# Fitting a minibinder to a Thorarchaeota GspF domain

How does a small protein grip a helical surface where greasy, flexible methionines lie among tiny alanines and glycines and scattered charges? That is the problem posed by this target, a type II secretion system GspF domain-containing protein from a Thorarchaeota archaeon. Every structure here, and every gain, loss or tie, is a computed estimate rather than a measurement.

Target: MKAQAIASITWTAVTGGTKVAVRMLMSIRRAKGQVKKGSKKFYKTLVDSGIPKDDAYQMSKAFATPAMELLSIRNMVNMAREMGE

Starting binder, 93 residues: SEEEIKKEVEERVKKVDKKMEKTYEELLEEFKKAFPENFEIIKKGLEKYPNAEEAIKEQFKKLKKLAAKLEIELLYMIGDYYLSFVKSIIKKL

Predicted structure:
Amino acid sequence: MKAQAIASITWTAVTGGTKVAVRMLMSIRRAKGQVKKGSKKFYKTLVDSGIPKDDAYQMSKAFATPAMELLSIRNMVNMAREMGE
Amino acid sequence: SEEEIKKEVEERVKKVDKKMEKTYEELLEEFKKAFPENFEIIKKGLEKYPNAEEAIKEQFKKLKKLAAKLEIELLYMIGDYYLSFVKSIIKKL
Repeated sequence: MKAQAIASITWTAVTGGTKVAVRMLMSIRRAKGQVKKGSKKFYKTLVDSGIPKDDAYQMSKAFATPAMELLSIRNMVNMAREMGE
Repeated sequence: SEEEIKKEVEERVKKVDKKMEKTYEELLEEFKKAFPENFEIIKKGLEKYPNAEEAIKEQFKKLKKLAAKLEIELLYMIGDYYLSFVKSIIKKL
């Protein structure tokens, strides 16, 4: 009775949650790739403007690291929990 | 309820859209609060190379747009999961 309902609900949550986690991971990986491409373009723009490569690299890295941190799985899981039911 | 889930998703999406209206100065201040060490690197670079300002402004705009786009995408995925879960539970009753 209650055990069957709990098992069924748990199974549904696990299978649905796994599917969503995979979709989120794929979307996050795509976004991280776009951050890397954007960082390379930013770096090139700085160098083309006459900024030494070492300084341009540091500035580019300073943007890329926070962008990668914001795209963490942990932050996305926290968002899902805050939406809760 | 399904309606509450949909309402919550749309409210959160609206908040993300509102973030896209922020000015460069507002984005810079948020960056300073969240990543003070990285902010100092950018600040020093801009002081040393003032001609970098336009590229820095564009980079903030691009990253904010990308983050907003991803966040909205994930909000709909999470909402769809909750809706699917609720529907599955009702179906099993």

All replacements are in the binder. Each variant is made from, and compared with, the best design so far, called the working design.

## The binder's fourth helix

Q: What is the verdict on Leu66 to Asn, Met77 to Ile, Phe85 to Leu and Ser88 to Glu: help, hindrance or neither?

A: A predicted help, and all four are kept. Ile77 adds the target's Val20 to its contacts, Glu88 hydrogen-bonds to target Ser8, and Asn66 trades some packing for a bond to the backbone of target Ala31. Leu85 loses target Ile9, which Glu88 now touches. No single replacement can claim the credit.

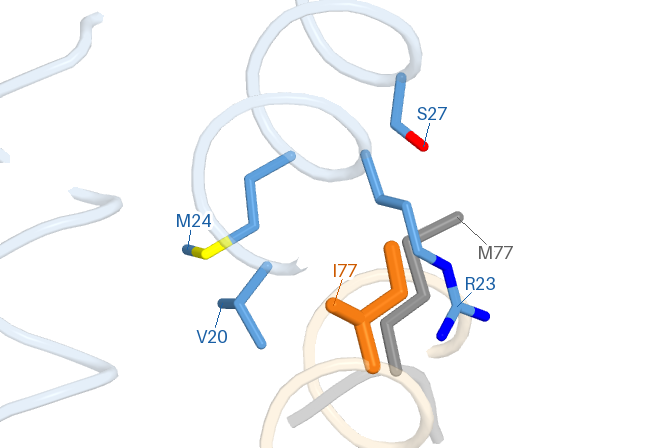
Met77 to Ile near target Val20, Arg23 and Met24, with the old side chain gray, the new one orange and target residues blue. In every panel, a dashed line is a polar contact in that particular model; the text follows the consensus of the predictions, so the two can differ.

Q: Do Ala55 to Ile, Ala67 to Phe, Leu74 to Phe and Tyr81 to Phe weaken the binder's hold?

A: No, the predicted hold is firmer, and this becomes the working design. Leu74 touched the target's Met24 and Met79; Phe74 also reaches Ile28, Met76, Ala80 and Met83. Phe67 finds target Ala67, Leu70 and Leu71, and Ile55 adds target Thr45 and Leu46. The extra nonpolar contact probably outweighs the backbone hydrogen bond lost with Tyr81.

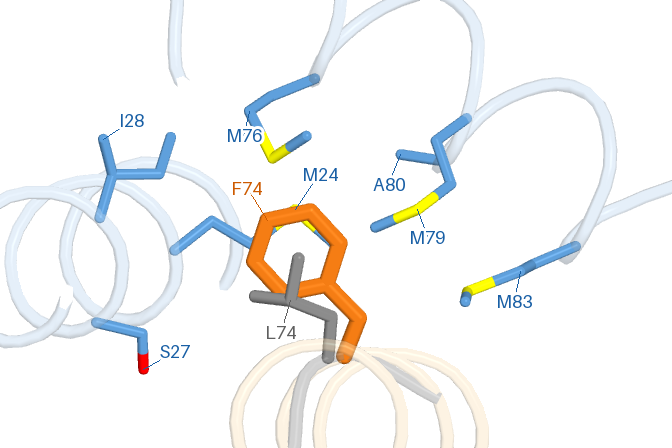
Leu74 to Phe among target Met24, Ile28, Met76, Met79 and Met83.

Q: In the model, do Phe35 to Arg, Ala52 to Met, Leu70 to Tyr and Phe74 to Tyr tighten or loosen the complex?

A: They loosen it greatly, and the variant is dropped. With no reliable placement of the binder, new contacts cannot be read. Burying hydroxyls at 70 and 74, or putting a charge beside the target's Pro66, may be costly.

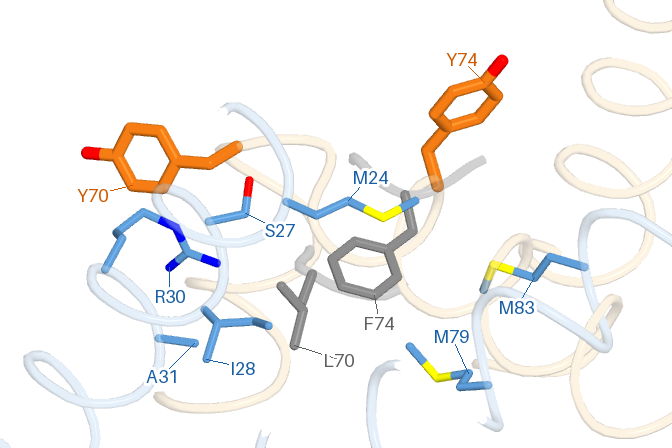
Phe74 to Tyr and Leu70 to Tyr, laid onto the earlier design's pose, near target Met24, Ser27 and Ala31.

Q: Are Phe67 to Ile and Phe74 to Leu a help or a hindrance?

A: A predicted hindrance, so both rings stay. Ile67 touches only the target's Leu70, and Leu74 only its Met24 and Met76. The smaller side chains apparently leave this nonpolar patch underfilled.

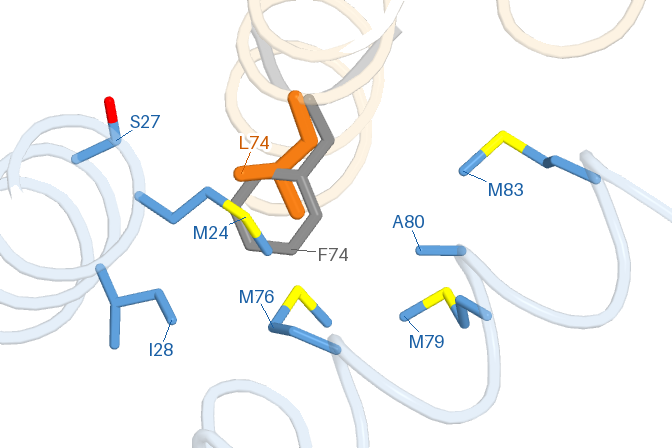
Phe74 to Leu near target Met24, Ile28 and Met76.

## Around the target's Phe63 and Ser27

Q: Is the hold reduced by Ile56 to Phe, Leu63 to Pro, Glu71 to Arg and Tyr82 to Phe?

A: Yes, the predicted hold falls sharply, and none is kept. Phe56 loses the target's Met59, Arg71 leaves its Met83, and Phe82 lacks the hydroxyl that bonded to its Gly84 backbone. Pro63 still touches target Phe63, but may distort the binder's fourth helix.

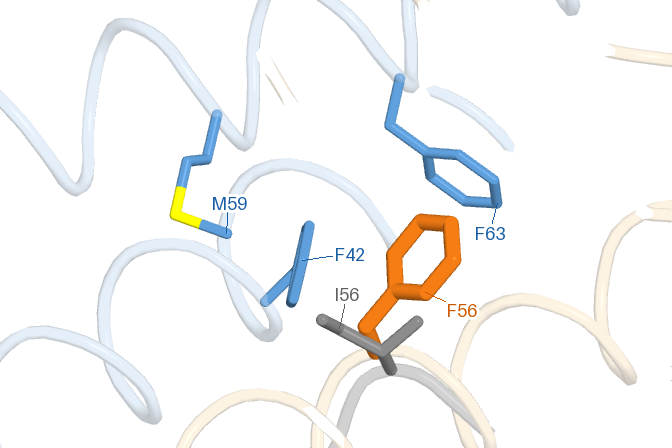
Ile56 to Phe beside target Phe42, Met59 and Phe63.

Q: What do Asn38 to Gln and Glu73 to Leu do to the modelled complex?

A: They loosen it and are discarded. Gln38, in the third helix, is one carbon longer and misses the bond Asn38 made to the backbone of target Ala62. Leu73 gives up both a hydrogen bond to target Ser27 and a salt bridge to target Arg30, with almost no packing in return.

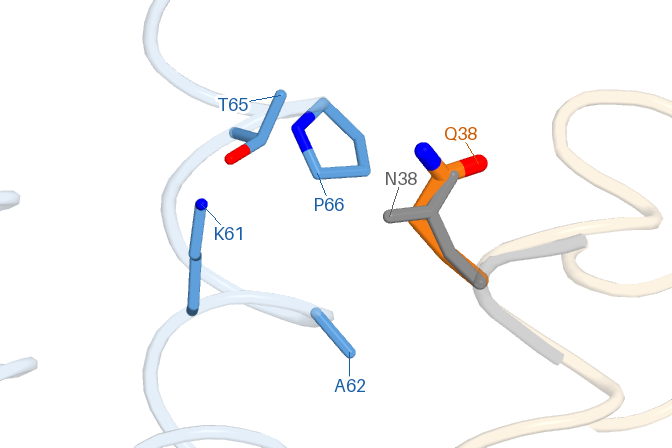
Asn38 to Gln near target Ala62 and Pro66.

Q: And the verdict on Asn38 to Leu, Ile56 to Leu, Glu73 to Tyr and Phe74 to Trp?

A: A large predicted hindrance, so the working design stands. The same polar links at 38 and 73 disappear, and Leu56 loses the target's Met59. Trp74 bonds to target Ser27 but loses Met79, Ala80 and Met83, so a bigger ring need not cover more.

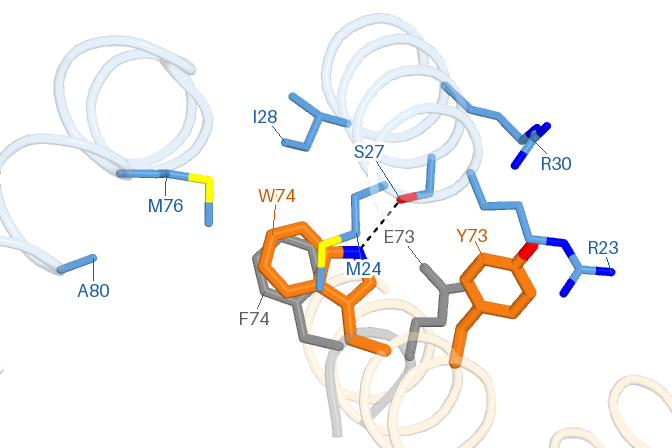
Phe74 to Trp and Glu73 to Tyr near target Arg23, Met24, Ser27 and Arg30.

Q: Do Phe31 to Met, Tyr49 to Ile, Glu71 to Ser and Phe74 to Pro lessen the grip?

A: Yes, drastically in the prediction, which settles on no trustworthy arrangement; all are dropped. Ile49 cannot reproduce the tyrosine's hydrogen bond to target Asp55, and Pro74 removes a well-packed ring while probably straining the helix. The causes cannot be separated.

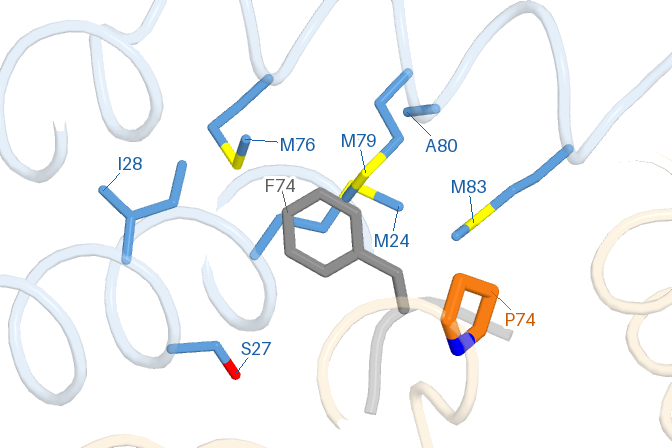
Phe74 to Pro, laid onto the earlier design's pose, near target Met24, Met76 and Met83.

## The edges of the interface

Q: Is the modelled complex tighter or looser with Lys69 to Met, Glu71 to Asp, Leu85 to Ile and Ile89 to Phe?

A: Looser, so these are set aside. Met69 removes a like-charge pairing with the target's Arg30, Asp71 swaps target Met83 for a salt bridge to target Arg74, and positions 85 and 89 keep their partners. The binder's Leu70 and Phe74 both lose target Met76, but the contacts do not clearly explain the result.

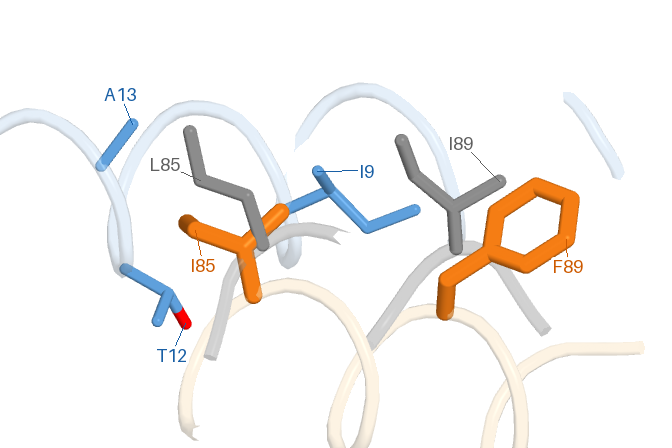
Leu85 to Ile and Ile89 to Phe against target Ile9, Thr12 and Ala13.

Q: Do Lys62 to Phe and Asn66 to Val help, hinder or do neither?

A: They are predicted to help, and both join the working design. Lys62 only grazed the target, whereas Phe62 lies against its Gln34 and Gly38; glycine, having no side chain, leaves room for a ring. Val66 keeps target Ala31 but forfeits the asparagine's hydrogen bonds, which seem dispensable in this pairing.

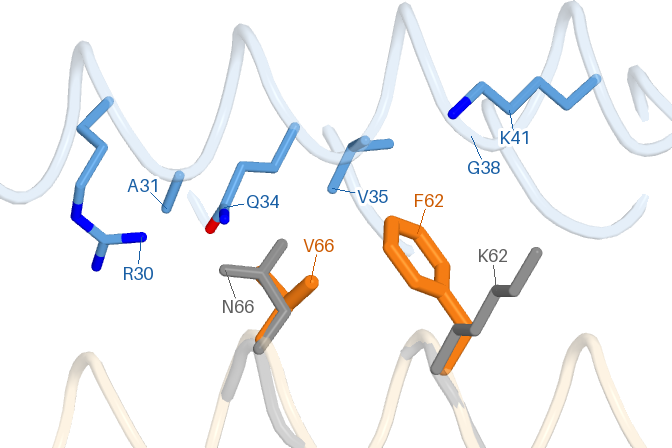
Asn66 to Val and Lys62 to Phe near target Ala31, Gln34 and Gly38.

Q: Does the hold suffer with Ile41 to Val and Lys92 to Gln?

A: No, the predicted hold is about the same, and the working design stays. Val41 still meets the target's Gln58 and Ala62, and Gln92 keeps its Ala5 and Ile9, losing Ser8. The backbone bond from binder Asn38 also lapses, without evident cost.

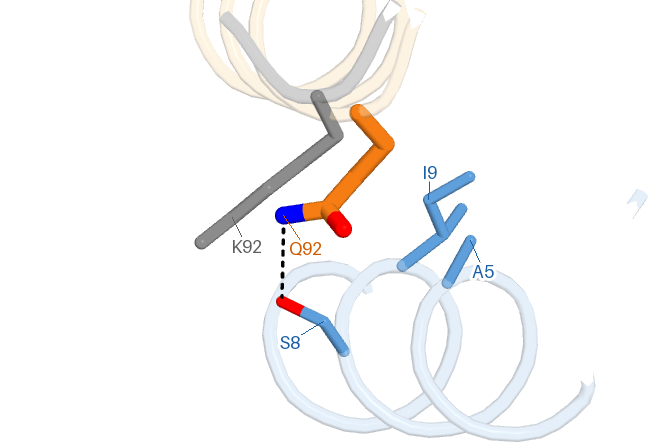
Lys92 to Gln near target Ala5, Ser8 and Ile9.

Q: Do Asn38 to Ile, Ile55 to Tyr, Leu75 to Met and Glu88 to His tighten or loosen the model's complex?

A: They loosen it considerably and are dropped. Tyr55 adds the target's Ser49 and His88 bonds to its Thr12, but Ile38 cannot bond to target Ala62 and Met75 leaves target Met83. Packing by the binder's Ile41, Ile42 and Phe74 also thins, perhaps because the bulky tyrosine shifts the fit.

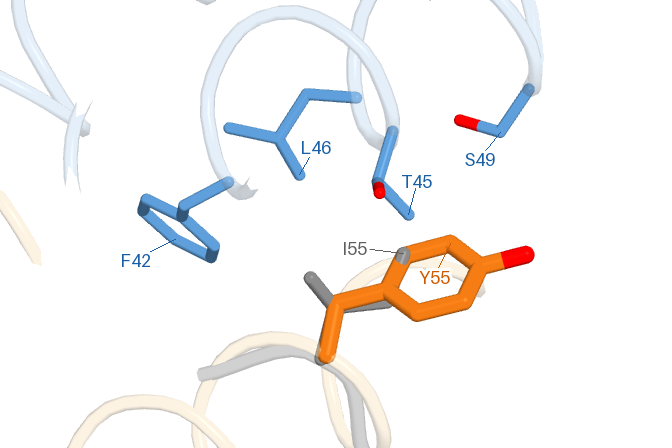
Ile55 to Tyr near target Phe42, Thr45, Leu46 and Ser49.

## The target's methionines and glycines

Q: What is the verdict on Phe35 to Tyr, Phe67 to Trp, Phe74 to His and Ile89 to Leu?

A: A predicted hindrance, and none carries forward. Trp67 reaches the target's Met76 and Met79, but the smaller, more polar His74 loses its Ile28, Ala80 and Met83. Tyr35 loses target Leu70, while Leu89 keeps target Ile9.

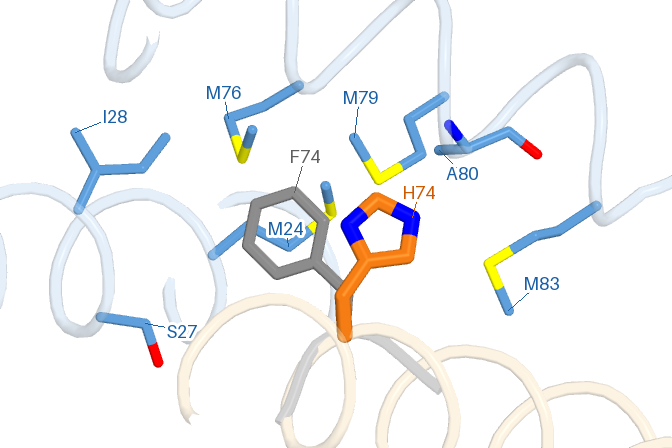
Phe74 to His among target Met24, Met76 and Met79.

Q: Do Phe31 to Tyr, Leu75 to Met, Asp80 to Glu and Phe81 to Pro weaken the hold?

A: Yes, the predicted hold is much weaker, and they are discarded. Pro81 loses the target's Ala13 and may bend the helix, and Met75 again leaves target Met83. Tyr31 trades packing on target Pro66 for a bond to the target's Ala62 backbone. Glu80 preserves the salt bridge with target Arg23.

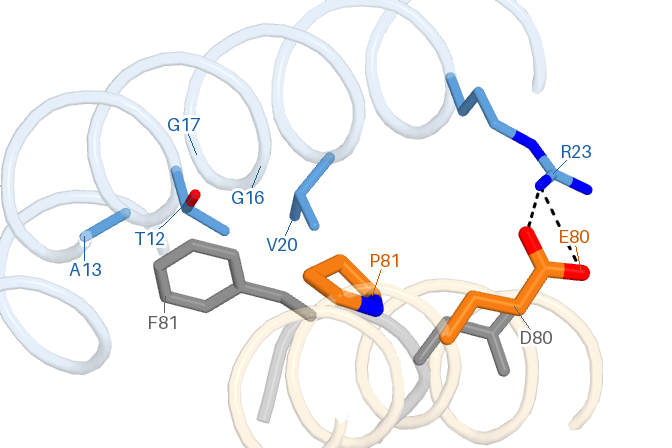
Phe81 to Pro and Asp80 to Glu near target Ala13, Gly16, Val20 and Arg23.

Q: How does the modelled complex respond to Ile41 to Met, Phe74 to Leu, Ile78 to Ala and Glu88 to Ser?

A: It loosens greatly, so the working design remains. Leu74 touches only the target's Met24, and Ala78 hardly reaches it, losing Ala80 and Met83. Shrinking two neighbours on one helix face probably hollows out the interface. Ser88 also loses target Ser8 and Ile9, while Met41 keeps its partners.

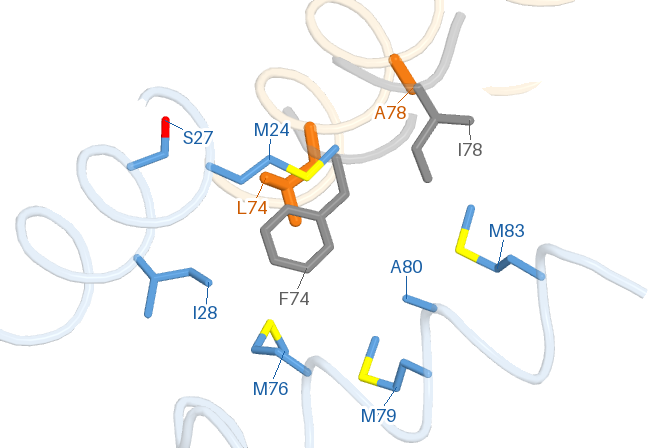
Phe74 to Leu and Ile78 to Ala near target Met24, Ala80 and Met83.

Q: Are Phe74 to Pro and Ile77 to Met a help, a hindrance or neither?

A: A predicted hindrance, and neither is kept. Pro74 retains only the target's Met24, which Met77 no longer touches. The binder's Leu75 and Ile78 both lose target Met83, suggesting a locally disturbed helix.

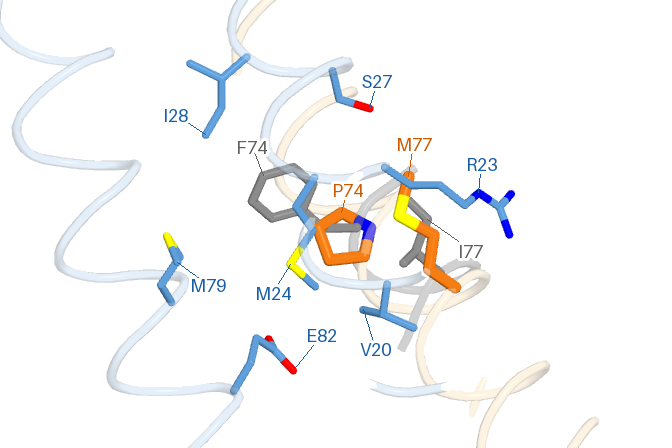
Phe74 to Pro and Ile77 to Met near target Val20, Arg23 and Met24.

## What this target wants

The best design overall is the variant that adds Phe62 and Val66, and it is predicted to bind far better than the start. It also carries Ile55, Phe67, Phe74, Ile77, Phe81, Leu85 and Glu88.

Final binder: SEEEIKKEVEERVKKVDKKMEKTYEELLEEFKKAFPENFEIIKKGLEKYPNAEEIIKEQFKFLKKVFAKLEIEFLYIIGDFYLSLVKEIIKKL

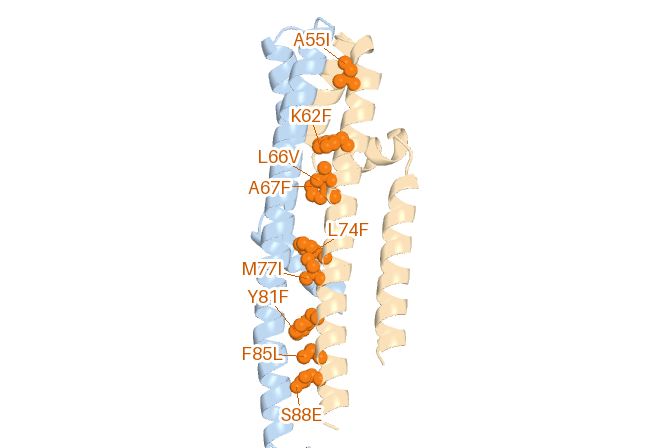
The whole final complex, with the target pale blue, the binder pale orange and side chains that differ from the start as orange spheres.

The predictions favor a long, unbroken helix with a nonpolar face. Binder Phe74 sits among the target's methionines, supported by Phe67, Leu70, Leu75, Ile77 and Ile78. Binder Ile55 and Ile56 cover target Phe42, while Phe62 and Phe81 lie over target glycines. Around this core, the favored designs keep the binder's Asn38, Tyr49, Glu73, Tyr82 and Glu88 for hydrogen bonds, and acidic residues facing the target's Arg23 and Arg30.

Since replacements come in groups, each preference is an inference. On that footing, the predictions argue against prolines within the fourth helix, smaller side chains at 67, 74 and 78, polar or oversized rings at 74, and replacing the polar residues at 38 and 73 with greasy ones.